Scientist: The target is the BFD-like [2Fe-2S]-binding domain-containing protein from Turicibacter.

Target sequence: MSLPREEYIEIRHAQAKGARTIDDILKMTSIQADTPEKMKEIEDVLYLACSCKKVSVEEVAIAVQNGADTVEKIQELTEAGTVCGRCIPILENILELKH

Starting minibinder: HISEKELMERVLKMDSMSVEEIMELHELMVKFADELIKEHSHIKSRLVERYYNQVRGLAEFAKKNKGLTKKQLEEIGEDQMVYASLLVEAIAAN

Structure prediction before any mutation:
């Protein structure tokens, strides 16, 4: 079962503003995570920086730690953001926070 | 002159739309973003530019890539709605 469209939008909105964990989502949104299945669906949204290429936030962070200092370099190293561009603001957030 | 609320209402109903209607919605979101930028052209903000570029870029991607499924076009519309909402917030913060 997938998340309701409204909740997906809320999570992505929070993620662009720096949310990284389920705890962040619970604090920043009205979403309730009352089952392990719901928690996993939220984590799957947060985990992936790019769903089209299956690139995780961790993979992007590693590329940044290894010297990628622009979105273009992240795209070249990981292929994140090369298919649909949906994740580009998340890539920019990771670059700005250097996490 | 469509409102952010009216955009969200249409986004939440994309499962009942055709591919053509969803792509028209992508363009409606671009028009919304364009009007906001025109009305607030005095604002110089990296976040405003970022969110505007995402709303526009997602519509351009959908038009350039033949073979996207209806579900993929819906996902593009969902992300456009995220960035349209963030655009409104970024403008309001200035």
């Amino acid at each position: 079962m997938s998340l309701p469209r409204e909740e997906y939008i809320e999570i992505r909105h929070a993620q662009a503003k720096g949310a990284r964990t389920i705890d962040d989502i619970l604090k920043m949104t009205s979403i309730q995570a009352d089952t392990p299945e719901k928690m996993k669906e939220i984590e799957d949204v947060l985990y992936l920086a790019c769903s089209c290429k299956k690139v995780s936030v961790e993979e992007v962070a590693i590329a940044v730690q290894n010297g990628a200092d622009t979105v273009e370099k992240i795209q070249e190293l990981t292929e994140a953001g090369t298919v649909c561009g949906r994740c580009i603001p998340i890539l920019e957030n990771i670059l700005e926070l250097k996490h | 002159h469509i409102s952010e609320k009216e955009l969200m209402e249409r986004v939440l109903k994309m499962d009942s739309m055709s591919v053509e209607e969803i792509m028209e919605l992508h363009e409606l979101m671009v028009k919304f973003a364009d009007e906001l930028i025109k009305e607030h052209s005095h604002i110089k903000s990296r976040l405003v530019e970022r969110y505007y570029n995402q709303v526009r870029g997602l519509a351009e991607f959908a038009k350039k890539n033949k073979g996207l499924t209806k579900k993929q076009l819906e996902e593009i519309g969902e992300d456009q709605m995220v960035y349209a909402s963030l655009l409104v917030e970024a403008i309001a913060a200035n």

All structures and outcomes here are computed, so every statement about binding is a prediction rather than a measurement.

What happens when the binder takes L12->D, R50->K and D79->A?

Colleague: Predicted affinity falls steeply, and the variant has no reliable placement. In the starting design, L12 in helix 1 rests against target R5 and E6. R50 in helix 3 lies on target P89 and E92 and forms salt bridges with E92 and E96, while D79 in helix 4 pairs with target R86. Alanine cannot keep that pairing, and aspartate may be repelled by E6, but the changes cannot be judged separately.

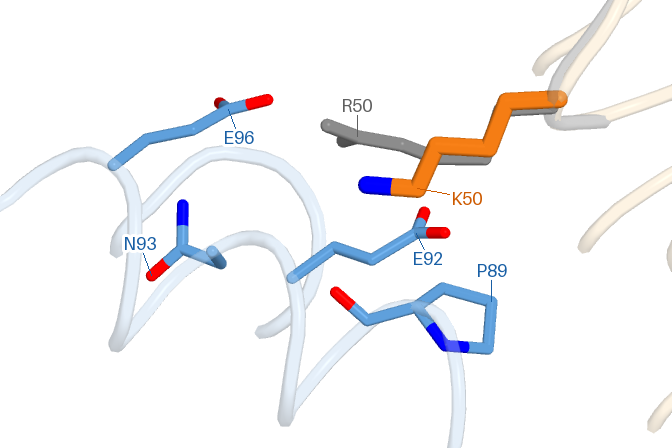
R50->K is laid onto the earlier pose near target P89, E92, N93 and E96, with the old side chain gray, the new one orange and target residues blue. Here and below, any dashes link polar atoms that lie close in one sampled model; the description keeps to bonds found in a majority of the models.

Scientist: What about L12->Y, E78->I and E89->A?

Colleague: The calculation strongly disfavors them, and yields no dependable pose. Besides altering the packing at binder position 12, they remove acids from helix 4. E78 packs against target R5 and Y8 and pairs with R5, and E89 hydrogen-bonds to target H13 and pairs with K17. Losing these polar links may contribute.

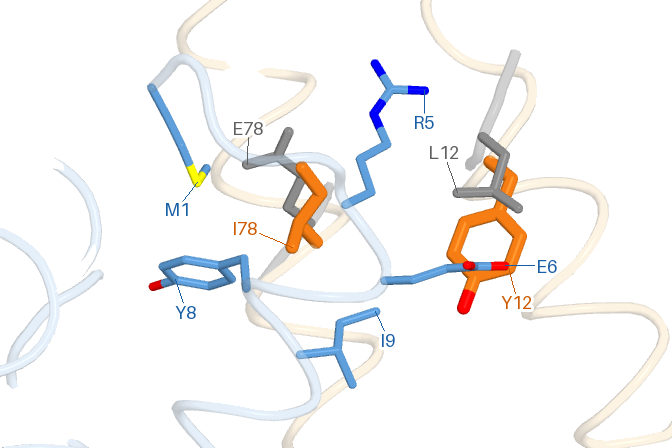
E78->I and L12->Y are shown with target M1, R5, E6, Y8 and I9.

Scientist: And E78->Y alone?

Colleague: Predicted affinity falls. The tyrosine lies against target M1, R5, Y8 and I9, but cannot form a salt bridge with R5. Binder M14 and E74 also lose their hold on that arginine. The added packing apparently does not make up for the charge pairing.

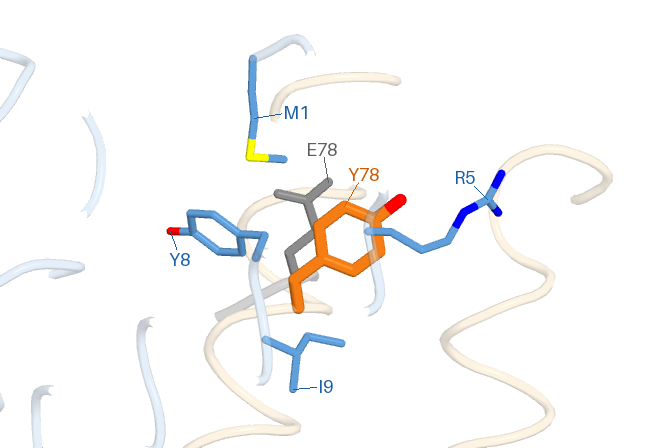
E78->Y is shown with target M1, R5, Y8 and I9.

Scientist: How does a variant with V11->I, R50->E and E89->A fare?

Colleague: It is disfavored by the calculation, and its placement is uncertain. Binder V11 only grazes target R5 and I9. R50->E puts an acid where the arginine pairs with target E92 and E96, and E89->A removes the links to target H13 and K17. Repulsion is plausible, though untested on its own.

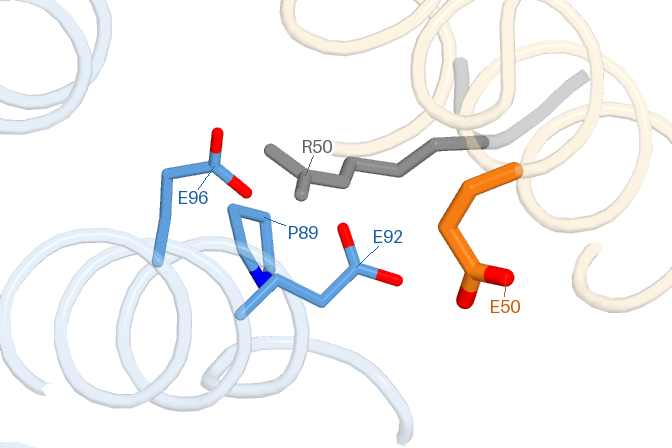
R50->E is shown with target P89, E92 and E96.

Scientist: Suppose we combine M8->K, F61->L and E75->F.

Colleague: Predicted affinity stays about level, so the start remains the running best. Binder position 8 goes from packing on target I9 to brushing E6, position 61 leaves target V83 and C84, and position 75 swaps its salt bridge with target R86 for packing. The pose shifts: binder E78 now pairs with R86, L58 reaches target P89 and L86 reaches target A16, while binder R50 and Q54 lose links to target E92 and G85. Gains and losses may cancel.

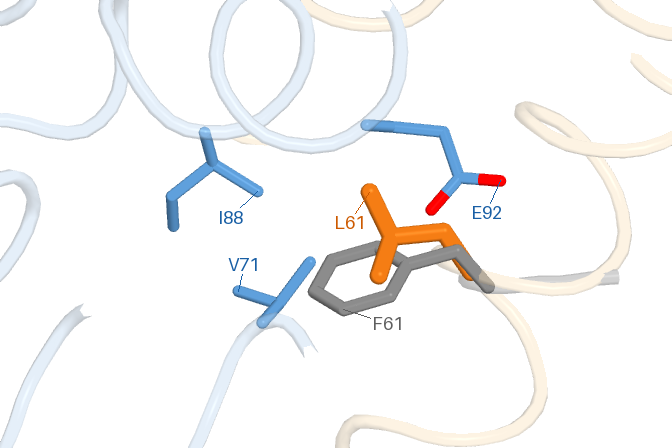
F61->L is shown near target V71, I88 and E92, with the old binder laid onto the new pose.

Scientist: What does F61->I do alone?

Colleague: Predicted affinity rises, making this the running best. In helix 3, the isoleucine packs against target G85 instead of V83 and C84. Binder Q54 trades its hydrogen bond to the G85 backbone for bonds to target N93 and the P89 backbone, and binder L58 gains P89. Binder R50 loses its salt bridge with target E92, and V82 its contact with target H13. The compact, branched side chain may let the helix settle better against this loop.

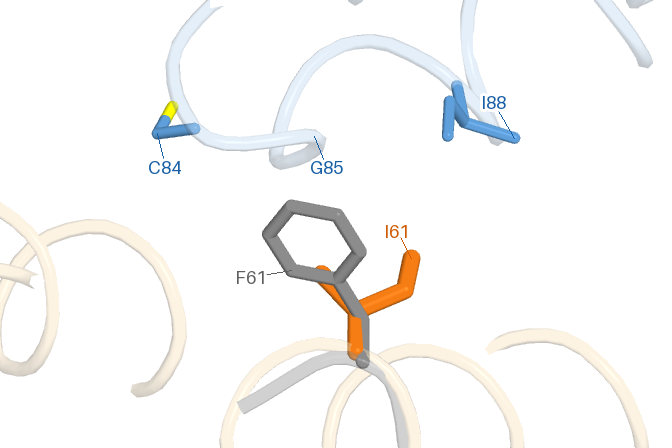
F61->I is shown near target C84, G85 and I88, with the old binder laid onto the new pose.

Scientist: On that background, what about L12->D, N65->Y and D79->W?

Colleague: Predicted affinity drops sharply, with no trustworthy pose. In the running best, D79 hydrogen-bonds to target Y8 and pairs with target R12 and R86, an arrangement that bulky, uncharged tryptophan is unlikely to preserve. Binder L12 is also replaced, as is the loop residue N65, which skims target C84, so the cause is unresolved.

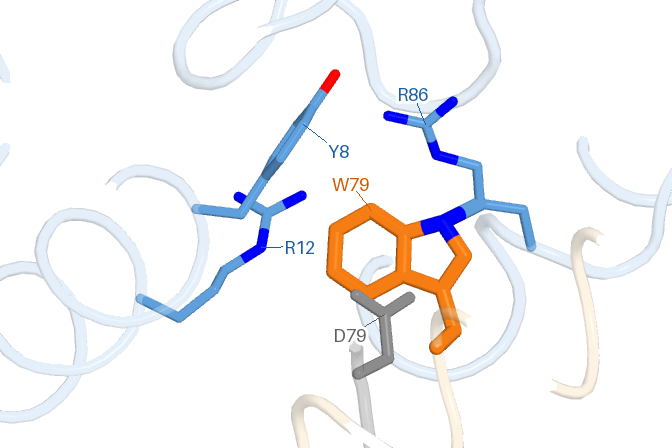
D79->W is shown with target Y8, R12 and R86.

Scientist: What follows from L86->N in the binder?

Colleague: The calculation favors it, and it is carried forward. The helix 4 leucine packs against target H13 and A16, whereas asparagine only brushes them. Binder S85 now rests on H13, although binder E89 and Q54 lose hydrogen bonds to H13 and the target P89 backbone, respectively. A polar residue may suit this spot, but the contacts do not clearly explain the gain.

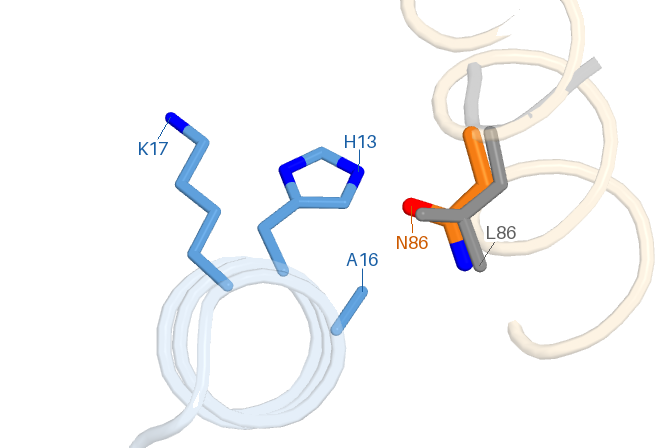
L86->N is shown with target H13, A16 and K17.

Scientist: And L58->Q?

Colleague: Here predicted affinity falls. Binder L58, in helix 3, packs against target R86 and P89, and glutamine hardly reaches either. The proline ring and the arginine's hydrocarbon stem seem to prefer a nonpolar partner.

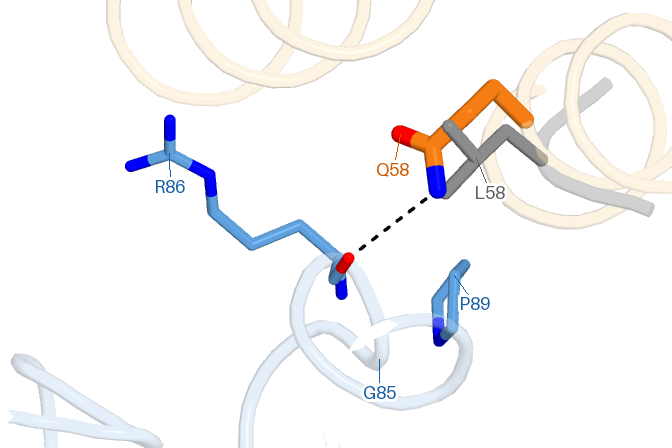
L58->Q is shown with target G85, R86 and P89.

Scientist: Does K38->R make a difference?

Colleague: Predicted affinity is essentially unchanged, and the running best stands. Neither side chain at this position in the binder's helix 2 has a lasting contact with the target, and the charge is the same.

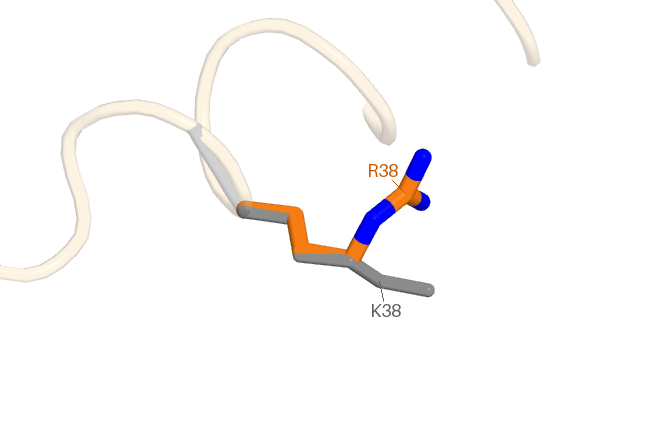
K38->R is shown with no target residue close enough to draw.

Scientist: What about K13->R in the binder's helix 1?

Colleague: The calculation is indifferent to it, so K13 stays. Neither residue engages the target consistently. Binder Q54 regains its hydrogen bond to the target P89 backbone, without evident benefit.

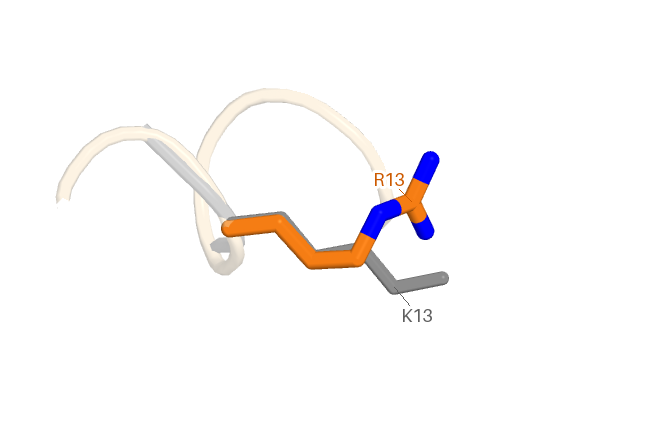
K13->R is shown with no target residue within drawing range.

Scientist: How do D15->Q, E75->D and I76->L work out together?

Colleague: They leave predicted affinity about where it is, and are not kept. Binder position 15 loses its faint contact with target R5. In helix 4, D75 keeps the salt bridge to target R86 but not the backbone hydrogen bond, and L76 packs on R86 as isoleucine does. Binder L58 slips off R86, yet much of the chemistry around that arginine survives.

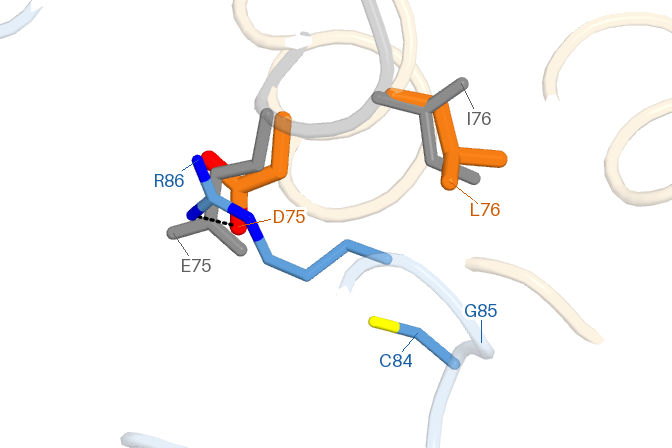
E75->D and I76->L are shown with target C84, G85 and R86.

Scientist: What happens with R50->N?

Colleague: Predicted affinity holds roughly steady, and R50 is retained. The binder's salt bridge with target E96 becomes a hydrogen bond to the same residue, suggesting that a neutral donor serves about as well as a positive charge here.

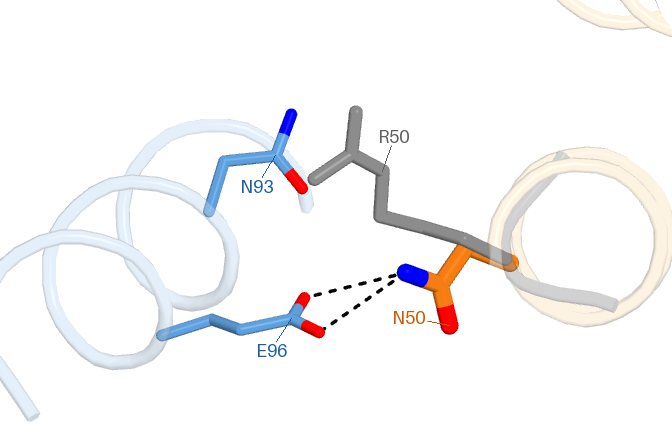
R50->N is shown with target N93 and E96.

Scientist: And L68->F?

Colleague: That change is disfavored by the calculation. Both side chains pack against target C84 from the binder loop before helix 4, so the contacts do not explain it. The rigid ring may simply fit less well.

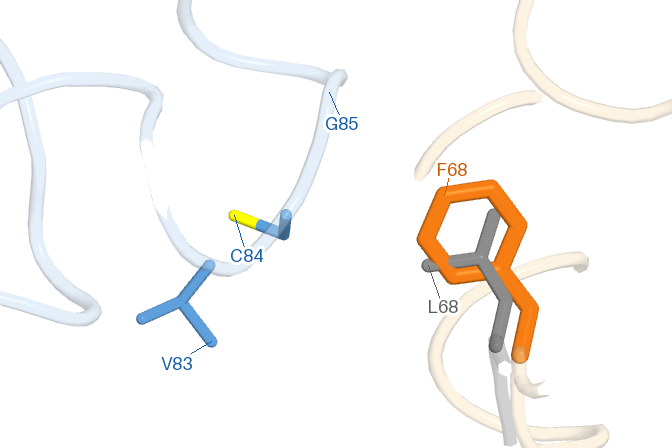
L68->F is shown with target V83, C84 and G85.

Scientist: What comes of Q54->S, E75->G and M81->I?

Colleague: Predicted affinity rises, and this becomes the running best. Binder S54 still packs on target P89 but gives up the hydrogen bond to target N93, which binder R50 now packs against and bonds to. G75 keeps the backbone hydrogen bond to target R86 without the salt bridge. I81, in helix 4, packs against target I9, which methionine only grazes. Binder S85 loses a hydrogen bond to target H13, and E89 its pairing with target K17. Closer packing may outweigh those losses, but no single change can take the credit.

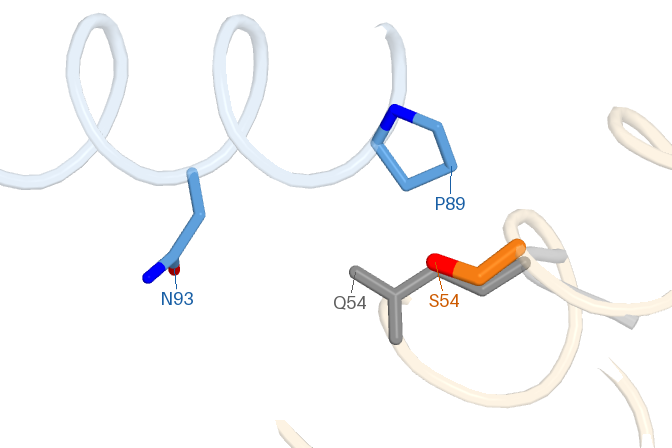
Q54->S is shown with target P89 and N93.

Scientist: What about L58->Q, E78->F and D79->E?

Colleague: The calculation disfavors them heavily, and no convincing pose emerges. In the running best, binder L58 covers target R86 and P89, E78 pairs with target R5 and R86, and D79 links to target Y8, R12 and R86. Phenylalanine removes a charge, and glutamate keeps one but extends its reach. L58->Q already lowers predicted affinity alone, and disturbing the acids may add to that.

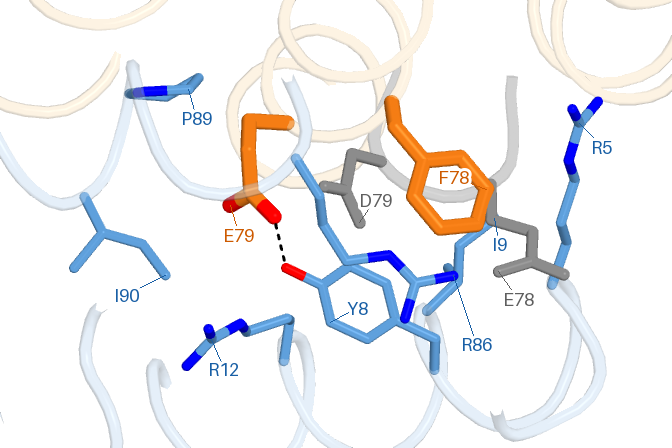
D79->E and E78->F are shown with target R5, Y8, I9, R12, R86, P89 and I90.

Scientist: Which design is best overall?

Colleague: The one carrying F61->I, L86->N, Q54->S, E75->G and M81->I. Its predicted affinity is far above that of the start, and its interface is modelled with confidence.

Final sequence: HISEKELMERVLKMDSMSVEEIMELHELMVKFADELIKEHSHIKSRLVERYYNSVRGLAEIAKKNKGLTKKQLEGIGEDQIVYASNLVEAIAAN

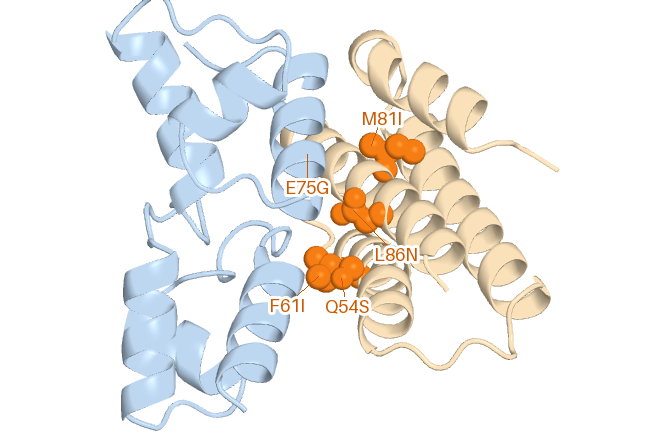
The whole final complex shows the target in pale blue and the binder in pale orange, with side chains that differ from the start as orange spheres.

Scientist: So what does this target want from a binder?

Colleague: The predictions favor acids facing its arginines R5, R12 and R86, supplied by binder E74, E78 and D79. Every variant replacing E78 or D79 is disfavored, although only E78->Y is tested alone. Target N93 and E96 take basic or hydrogen-bonding partners, here binder R46 and R50, with asparagine tolerated at 50.

They also favor moderately sized nonpolar side chains along the target stretch from C84 to P89: binder L58, I61 and L68. Binder M8, I81 and V82 cover target I9, L12 and M14 rest on target R5, and Y83 hydrogen-bonds to target R12 while packing on P89. Asparagine is preferred to leucine at binder position 86, and small residues at 54 and 75 are favored as a set with I81.

They argue against glutamine at binder position 58, phenylalanine at 61 or 68, and trading the acid at 78 for an aromatic ring. Replacing L12 or putting an acid at 50 also looks risky, though that evidence comes only from combined changes.